# Substitutions in an antibody Fv against 4-hydroxybenzoyl-CoA thioesterase

The target is 4-hydroxybenzoyl-CoA thioesterase from Clostridia.

Target sequence: MISESKIIVRYQETDQMGIAHHSVYPVWFEVARTDFIKKLGITYSEIEKMGVMLPLTEVTCKYYKGTRYEDELTVTARVLSVSPSRMTFGYQVFLPGEKRPVSEGTTSHGFVDSGTFRAMNLKKRFPKLYQDLFDSIELRDAGG

Starting Fv, numbered sequentially along each chain: VH: EVTLKESGPALVKPTQTLTLTCTFSGFSLSTGPIGVGWIRQPPGKALEWLANILYSGRKDYNPSLKNRLTISKDTSKNQVVLTMTNMDPVDTATYYCARAMFIAFDVWGQGTMVTVSS VL: DIQMTQSPSSLSASVGDRVTITCLASEDIYVLLAWYQQKPGKAPKLLIYAASSLESGVPSRFSGSGSGTDYTLTISSLQPEDFATYYCQQNFSLSLTFGGGTKVEIK

A model of the two together, with the target as the first chain:
Amino acid sequence: MISESKIIVRYQETDQMGIAHHSVYPVWFEVARTDFIKKLGITYSEIEKMGVMLPLTEVTCKYYKGTRYEDELTVTARVLSVSPSRMTFGYQVFLPGEKRPVSEGTTSHGFVDSGTFRAMNLKKRFPKLYQDLFDSIELRDAGG
Amino acid sequence: EVTLKESGPALVKPTQTLTLTCTFSGFSLSTGPIGVGWIRQPPGKALEWLANILYSGRKDYNPSLKNRLTISKDTSKNQVVLTMTNMDPVDTATYYCARAMFIAFDVWGQGTMVTVSS
Amino acid sequence: DIQMTQSPSSLSASVGDRVTITCLASEDIYVLLAWYQQKPGKAPKLLIYAASSLESGVPSRFSGSGSGTDYTLTISSLQPEDFATYYCQQNFSLSLTFGGGTKVEIK
């Protein structure tokens, strides 16, 4: 399963040359990750109501080509891996009509009980959610 | 608008196999929401969940009925098929299909009454 | 399997009454509980999901509460169209289960 999110690069996200700053890409990844969770049929707010937090432990970003003010981007998200204690999302950023991404990245997350702030085993605590995340991991589709 | 409709025989003899088809519109199993489920209700009795099939192809079955149930999908036709073997008069019920979201069954078909008798 | 025990099995009430229905899970279901309304000859209709979230188009006189194993559906002022059977359902495990139902009848 892969989600797609449409993002328009804003002026405040660019440097004086009109190129998107490297630090905004993780924000675009978060938008895509949120849309991915919605494709599972649940929202982040509903996950929080269950008492689950997904704290970020690592972000990676690779930049192949710059993006500019008013570019219309497609940002994809997918689950790359999930274990009972953690998961990793993968992201790609595309310009319109381009088959190769202009940027790629990952985020890694732990599973934490929001009431105790302690790590949890998602497979034991929320077996249905864990299975849905695991099942979303399919053969990677590079889009051509 | 999301709709689901059950189709199949109204009468089945004991030991026969029941095949029910759920035809839906307004959503697709190739994208969210994530699945279709089957629920039955004997006359005057409570609801009983039978099976789910998800967009991913994952199938979940009621453990007490698992050996008798098979669920499948045809995403191109927007159909889900439930097969239940070795029917018995106690299986007389209204059978519903419903859209299975993570949080609940949010949209239900009208149901189809299946009577099992000789 | 997670057993859902619903009480009472039936009740009689008048229009305008406050009605409370309870649902007990055999283990913690972490607010993953839905409430359905079913009128005679009709399919169930989702009222509440995630224990307390109201489905779109459902009147605000319906509310849900609870956590852990204990959950409650409340109708603050019963209306003529609310005479129905109500079911809870846990959506926590891979094996989904419904409560036995609560029939709300006119007094």

All structures and binding outcomes here are computed, and none has been measured.

## 1. VL Y30F and VL S53F

In the starting design, VL Tyr30 lies against target Arg125 and Phe126 and hydrogen-bonds to the arginine. VL Ser53 hydrogen-bonds to target Lys49. What happens when both become phenylalanine?

The mutant ranks far worse, so the starting design remains the current lead. No reliable pose emerges. Each substitution removes a hydroxyl, so lost hydrogen bonds may be responsible, but the two effects cannot be separated.

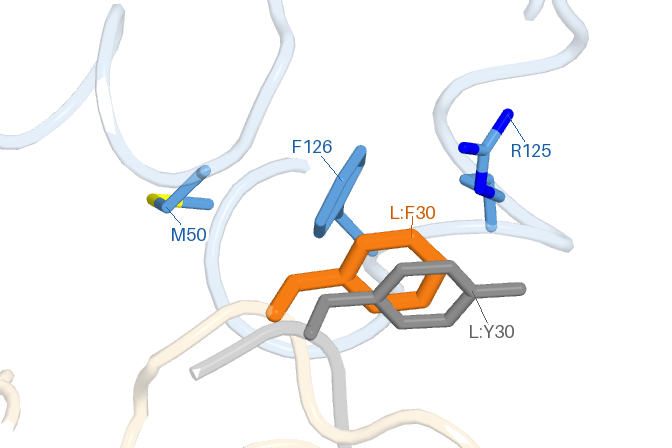
VL Y30F, with the old side chain in gray, the new one in orange, and target Met50, Arg125 and Phe126 in blue. Here and below, any dashes link polar atoms that lie close in one sampled model; the text counts only contacts that most of the models share.

## 2. VH F102Y

VH Phe102 touches target Ile42, Met50, Lys128 and Leu129, with a backbone hydrogen bond to Lys128. How does tyrosine compare?

It ranks worse, and phenylalanine stays. The new contacts are uncertain, but this largely nonpolar patch may offer the added hydroxyl no good partner.

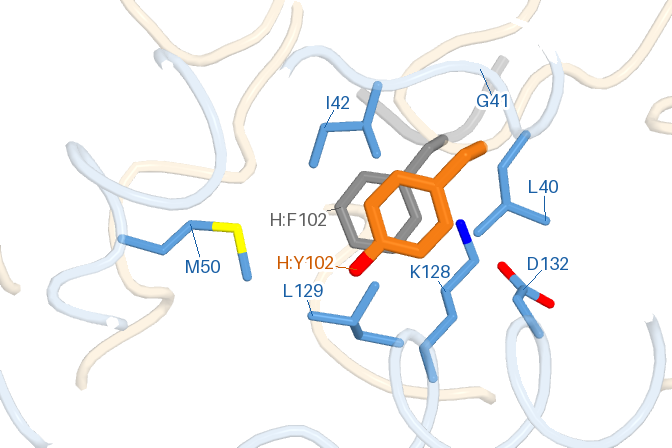
VH F102Y among target Ile42, Met50, Lys128 and Leu129.

## 3. VH F102R and VL S52P

Arginine replaces VH Phe102 on that same patch, while proline replaces VL Ser52, which hydrogen-bonds to target Lys49. How does the pair fare?

It ranks far worse than the current lead and is dropped. The Fv cannot be placed with confidence. Burying a charge could be costly, as could trading a hydroxyl for a ring that restricts the backbone.

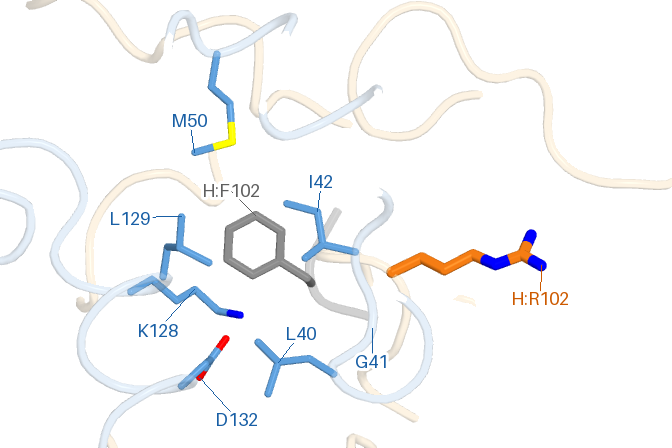
VH F102R among target Ile42, Met50, Lys128, Leu129 and Asp132.

## 4. VH I103Y

VH Ile103, in CDR-H3, only grazes target Gly41 and Glu46. What does a larger tyrosine do here?

The mutant ranks worse, leaving the current lead in place. The ring may fit poorly, though there is no dependable pose to confirm this.

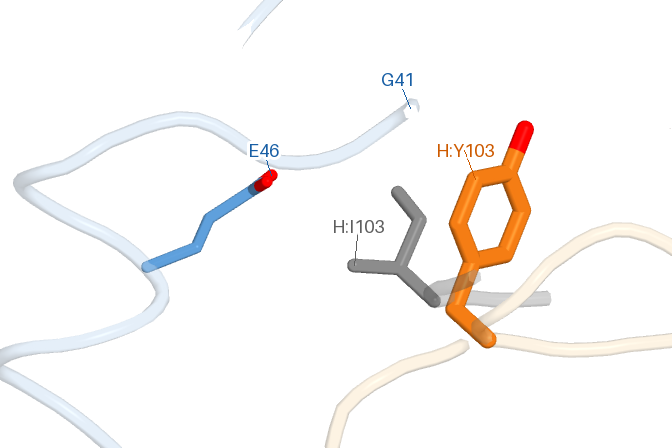
VH I103Y near target Gly41 and Glu46.

## 5. VH Y55W

VH Tyr55, in CDR-H2, rests on target Met1. Where does a tryptophan mutant rank?

It ranks about the same and is not carried forward. VH Trp55 lies against target Asp135 and Ser136, while VH Pro33 takes over the contact with target Met1. The two arrangements appear to be of similar value.

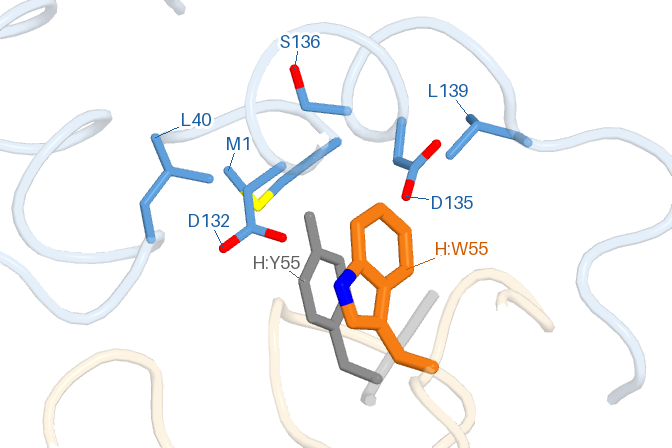
VH Y55W with target Met1, Asp135 and Ser136.

## 6. VL S53K

VL Ser53, in CDR-L2, forms a hydrogen bond with target Lys49. What follows when it becomes lysine?

This mutant ranks far worse, so serine stays. Its pose is unresolved, but a long, positive side chain would probably disrupt the hydrogen bond and repel the target lysine.

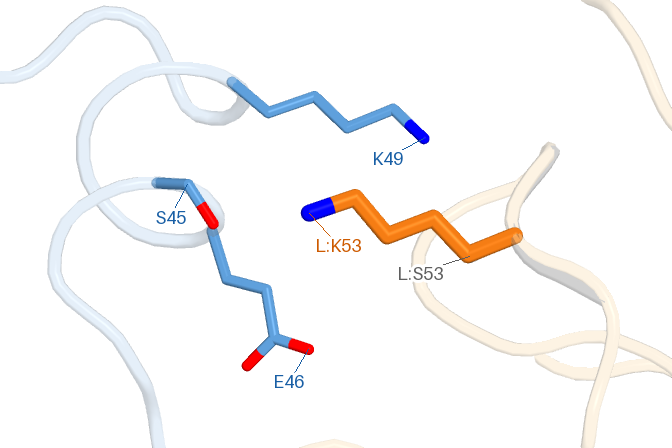
VL S53K laid onto the current lead's pose, beside target Ser45, Glu46 and Lys49.

## 7. VH R58H and VH I103H

VH Arg58 forms salt bridges with target Asp132 and Asp135 and also touches Gln131. VH Ile103 brushes target Gly41 and Glu46. What is the effect of histidine at both positions?

The double mutant ranks worse and is set aside. Its contacts cannot be assigned reliably. Histidine, shorter than arginine and mostly neutral, probably cannot keep the salt bridges, although the substitution at VH 103 may also contribute.

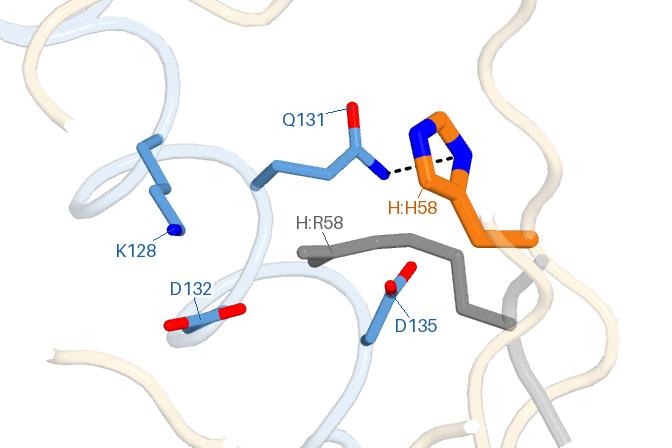
VH R58H with target Lys128, Gln131, Asp132 and Asp135.

## 8. VH L54Y and VL F92I

VH Leu54 scarcely reaches target Asp132, while VL Phe92, in CDR-L3, covers target Arg125, Phe126 and Pro127. How do tyrosine and isoleucine, respectively, perform?

Together they rank far better, and this mutant becomes the current lead. VH Tyr54 only skims target Lys128. VL Ile92 keeps the contact with target Phe126, and its backbone hydrogen-bonds to that of target Lys128. Elsewhere, VH Pro33 meets target Met1, and VH Ser56 gains a hydrogen bond to target Asp135.

There are apparent costs too. Target Lys128 loses its packing with VH Phe102 and its hydrogen bond with VL Asn91, and sits near the like charge of VH Arg58. VL Tyr30 loses its hydrogen bond to target Arg125. The smaller isoleucine may let the interface settle into a better overall fit, but neither substitution is tested alone.

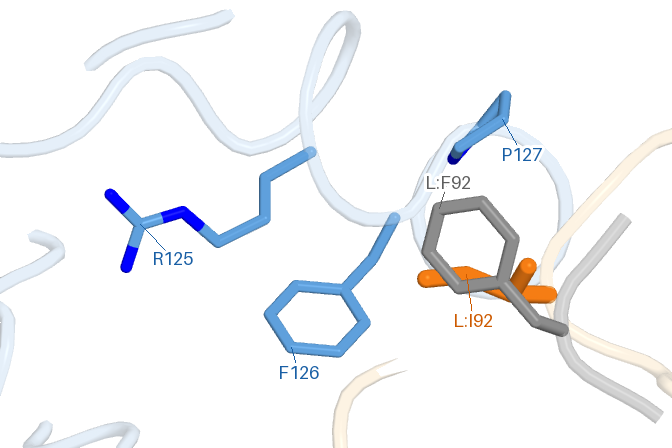
VL F92I beside target Arg125, Phe126 and Pro127.

## 9. VH R58N

VH Arg58 still pairs with target Asp132 and Asp135 and touches Gln131, while lying close to the target's positive Lys128. How does neutral asparagine compare?

It ranks far worse than the current lead, and arginine is kept. No trustworthy pose is available, but the salt bridges likely outweigh any repulsion from the lysine.

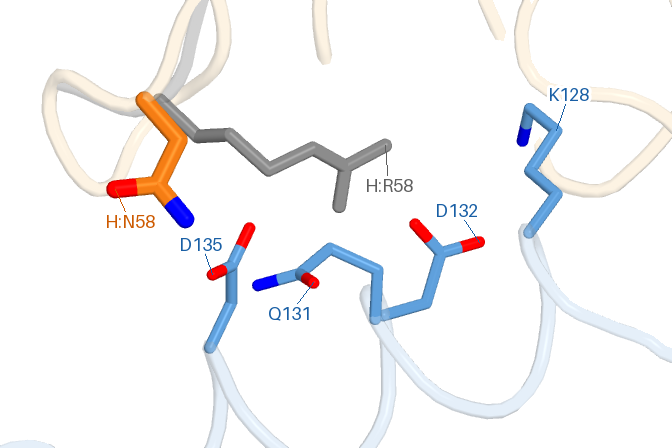
VH R58N laid onto the current lead's pose, with target Lys128, Gln131, Asp132 and Asp135.

## 10. VH F102I

In the current lead, VH Phe102 sits against target Ile42 and Leu129. What happens with isoleucine in its place?

The mutant ranks better and takes over as the current lead. VH Ile102 contacts target Leu40, Ile42 and Asp132 and makes a backbone hydrogen bond to target Lys128. A compact, nonpolar side chain seems to suit this patch more than either aromatic ring does.

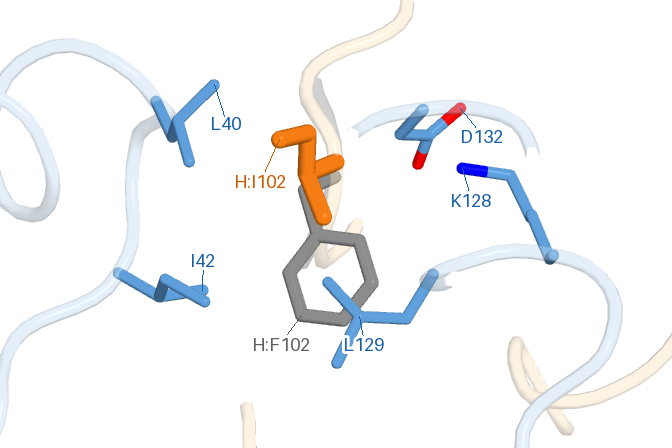
VH F102I among target Leu40, Ile42, Lys128, Leu129 and Asp132.

## 11. VH P33A

VH Pro33, in CDR-H1, now nestles against target Met1, Lys39 and Leu40. What does a change to alanine bring?

Alanine ranks worse, so proline stays. VH Ala33 touches only target Leu40, and VL Leu94 loses contact with target Pro127. The proline ring probably supplies packing surface and may also steady the loop.

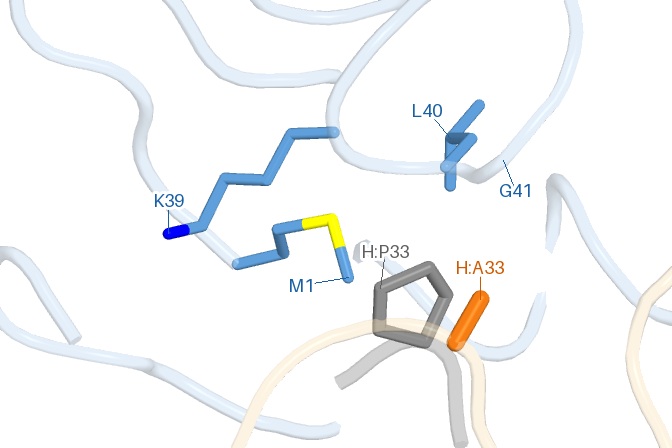
VH P33A beside target Met1, Lys39 and Leu40.

## 12. VH I103L

VH Ile103 makes only glancing contact with target Gly41 and Ile42. How does its isomer leucine fare?

Leucine ranks better, making this mutant the current lead. VH Leu103 packs against target Ile42, and neighboring VH Ile102 adds contacts with target Gly41 and Leu129. Moving the branch one carbon away from the backbone may let CDR-H3 sit more snugly.

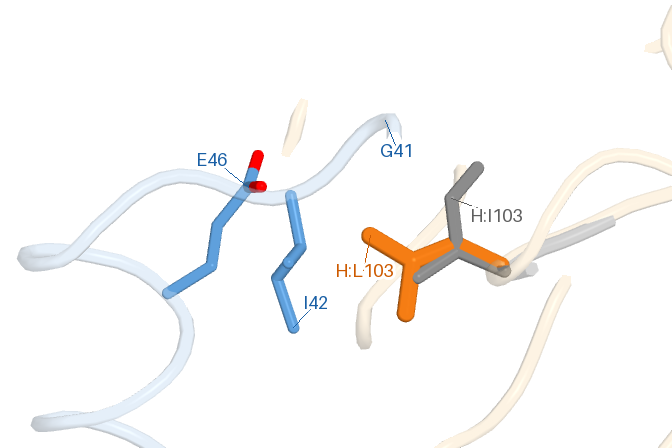
VH I103L near target Gly41, Ile42 and Glu46.

## 13. VL L32F

VL Leu32, in CDR-L1, leans on target Met50 and Phe126. Where does phenylalanine place the design?

The design ranks worse, and leucine is retained. VL Phe32 keeps both contacts and also reaches target Leu129, but VH Ile102 loses target Gly41 and Leu129. The ring may gain its extra contact by crowding CDR-H3 aside.

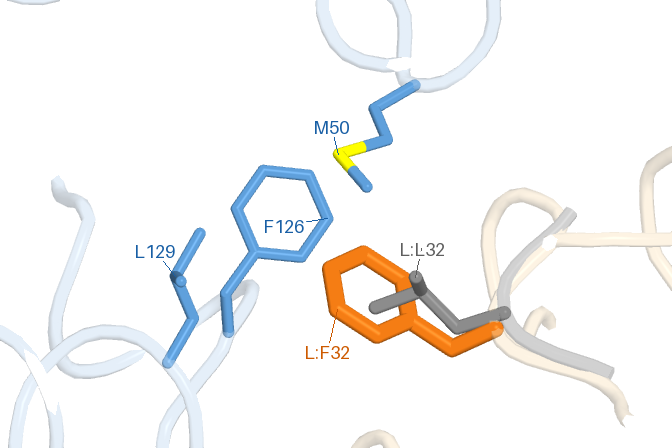
VL L32F with target Met50, Phe126 and Leu129.

## 14. VH L103Y

VH Leu103 rests against target Ile42. What does tyrosine do at this position, now that VH 102 is isoleucine?

It ranks far worse, and the current lead is unchanged. VH Tyr103 merely grazes target Gly41, and VH Ile102 loses target Leu129. Target Asp135 loses its backbone hydrogen bond with VH Tyr55 and its packing with VH Ser56. The bulky ring seems to unseat both VH loops, consistent with the poor fit proposed for mutant 4.

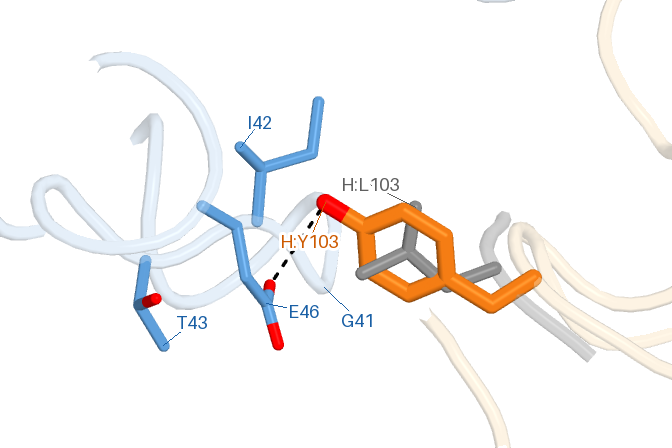
VH L103Y near target Gly41, Ile42, Thr43 and Glu46.

## 15. VH P33A and VL L94F

VH Pro33 contacts target Met1, Lys39 and Leu40, and VL Leu94 contacts target Pro127 and Lys128. How do alanine and phenylalanine, respectively, work together?

The pair ranks worse and is not kept. VH Ala33 packs only against target Leu40 but gains a backbone-to-backbone hydrogen bond with target Lys39. VL Phe94 adds target Gln131. VH Tyr55 moves its hydrogen bond from the backbone of target Asp135 to that of Asp132 and reaches target Met1 and Leu139. Meanwhile, VH Arg58 stops packing against target Asp135, and VH Ile102 leaves target Gly41. Given mutant 11, the missing proline is a plausible cause, and the effect of VL L94F alone is unknown.

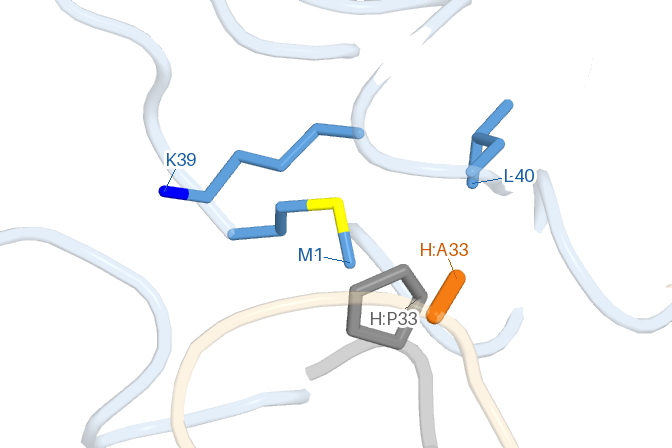
VH P33A with target Met1, Lys39 and Leu40.

## The final design and what the target favors

Mutant 12 is the best overall. It carries VH L54Y, VH F102I, VH I103L and VL F92I, ranks far better than the start, and has a confidently predicted interface.

Final sequence: VH: EVTLKESGPALVKPTQTLTLTCTFSGFSLSTGPIGVGWIRQPPGKALEWLANIYYSGRKDYNPSLKNRLTISKDTSKNQVVLTMTNMDPVDTATYYCARAMILAFDVWGQGTMVTVSS VL: DIQMTQSPSSLSASVGDRVTITCLASEDIYVLLAWYQQKPGKAPKLLIYAASSLESGVPSRFSGSGSGTDYTLTISSLQPEDFATYYCQQNISLSLTFGGGTKVEIK

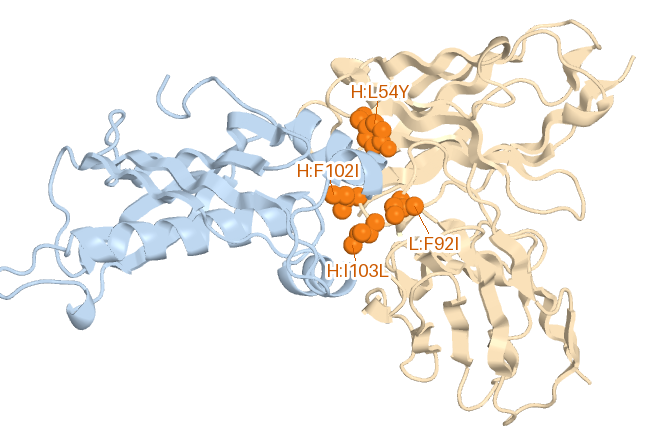
The final complex, with the target in pale blue, the Fv in pale orange, and side chains that differ from the start as orange spheres.

The predictions favor a center of medium-sized aliphatic side chains. VH Ile102 and Leu103 cover the patch formed by target Leu40, Ile42 and Leu129, while VL Leu32 meets target Met50 and Phe126. VH Pro33 adds packing at target Met1, Lys39 and Leu40. VL Ile92 and Leu94 line the target from Phe126 to Lys128, although the isoleucine is supported only in combination with VH Tyr54.

Around this center, the modelled interface is polar. Target Asp132 and Asp135 favor the long, positive VH Arg58, with VH Tyr55 and Ser56 adding hydrogen bonds to target Asp135. The small VL Ser52 and Ser53 hydrogen-bond to target Lys49 and Glu46, respectively.

For predicted binding, the things to avoid are aromatic rings at VH 102, VH 103 and VL 32, lysine at VL 53, alanine at VH 33, and a short, neutral side chain at VH 58.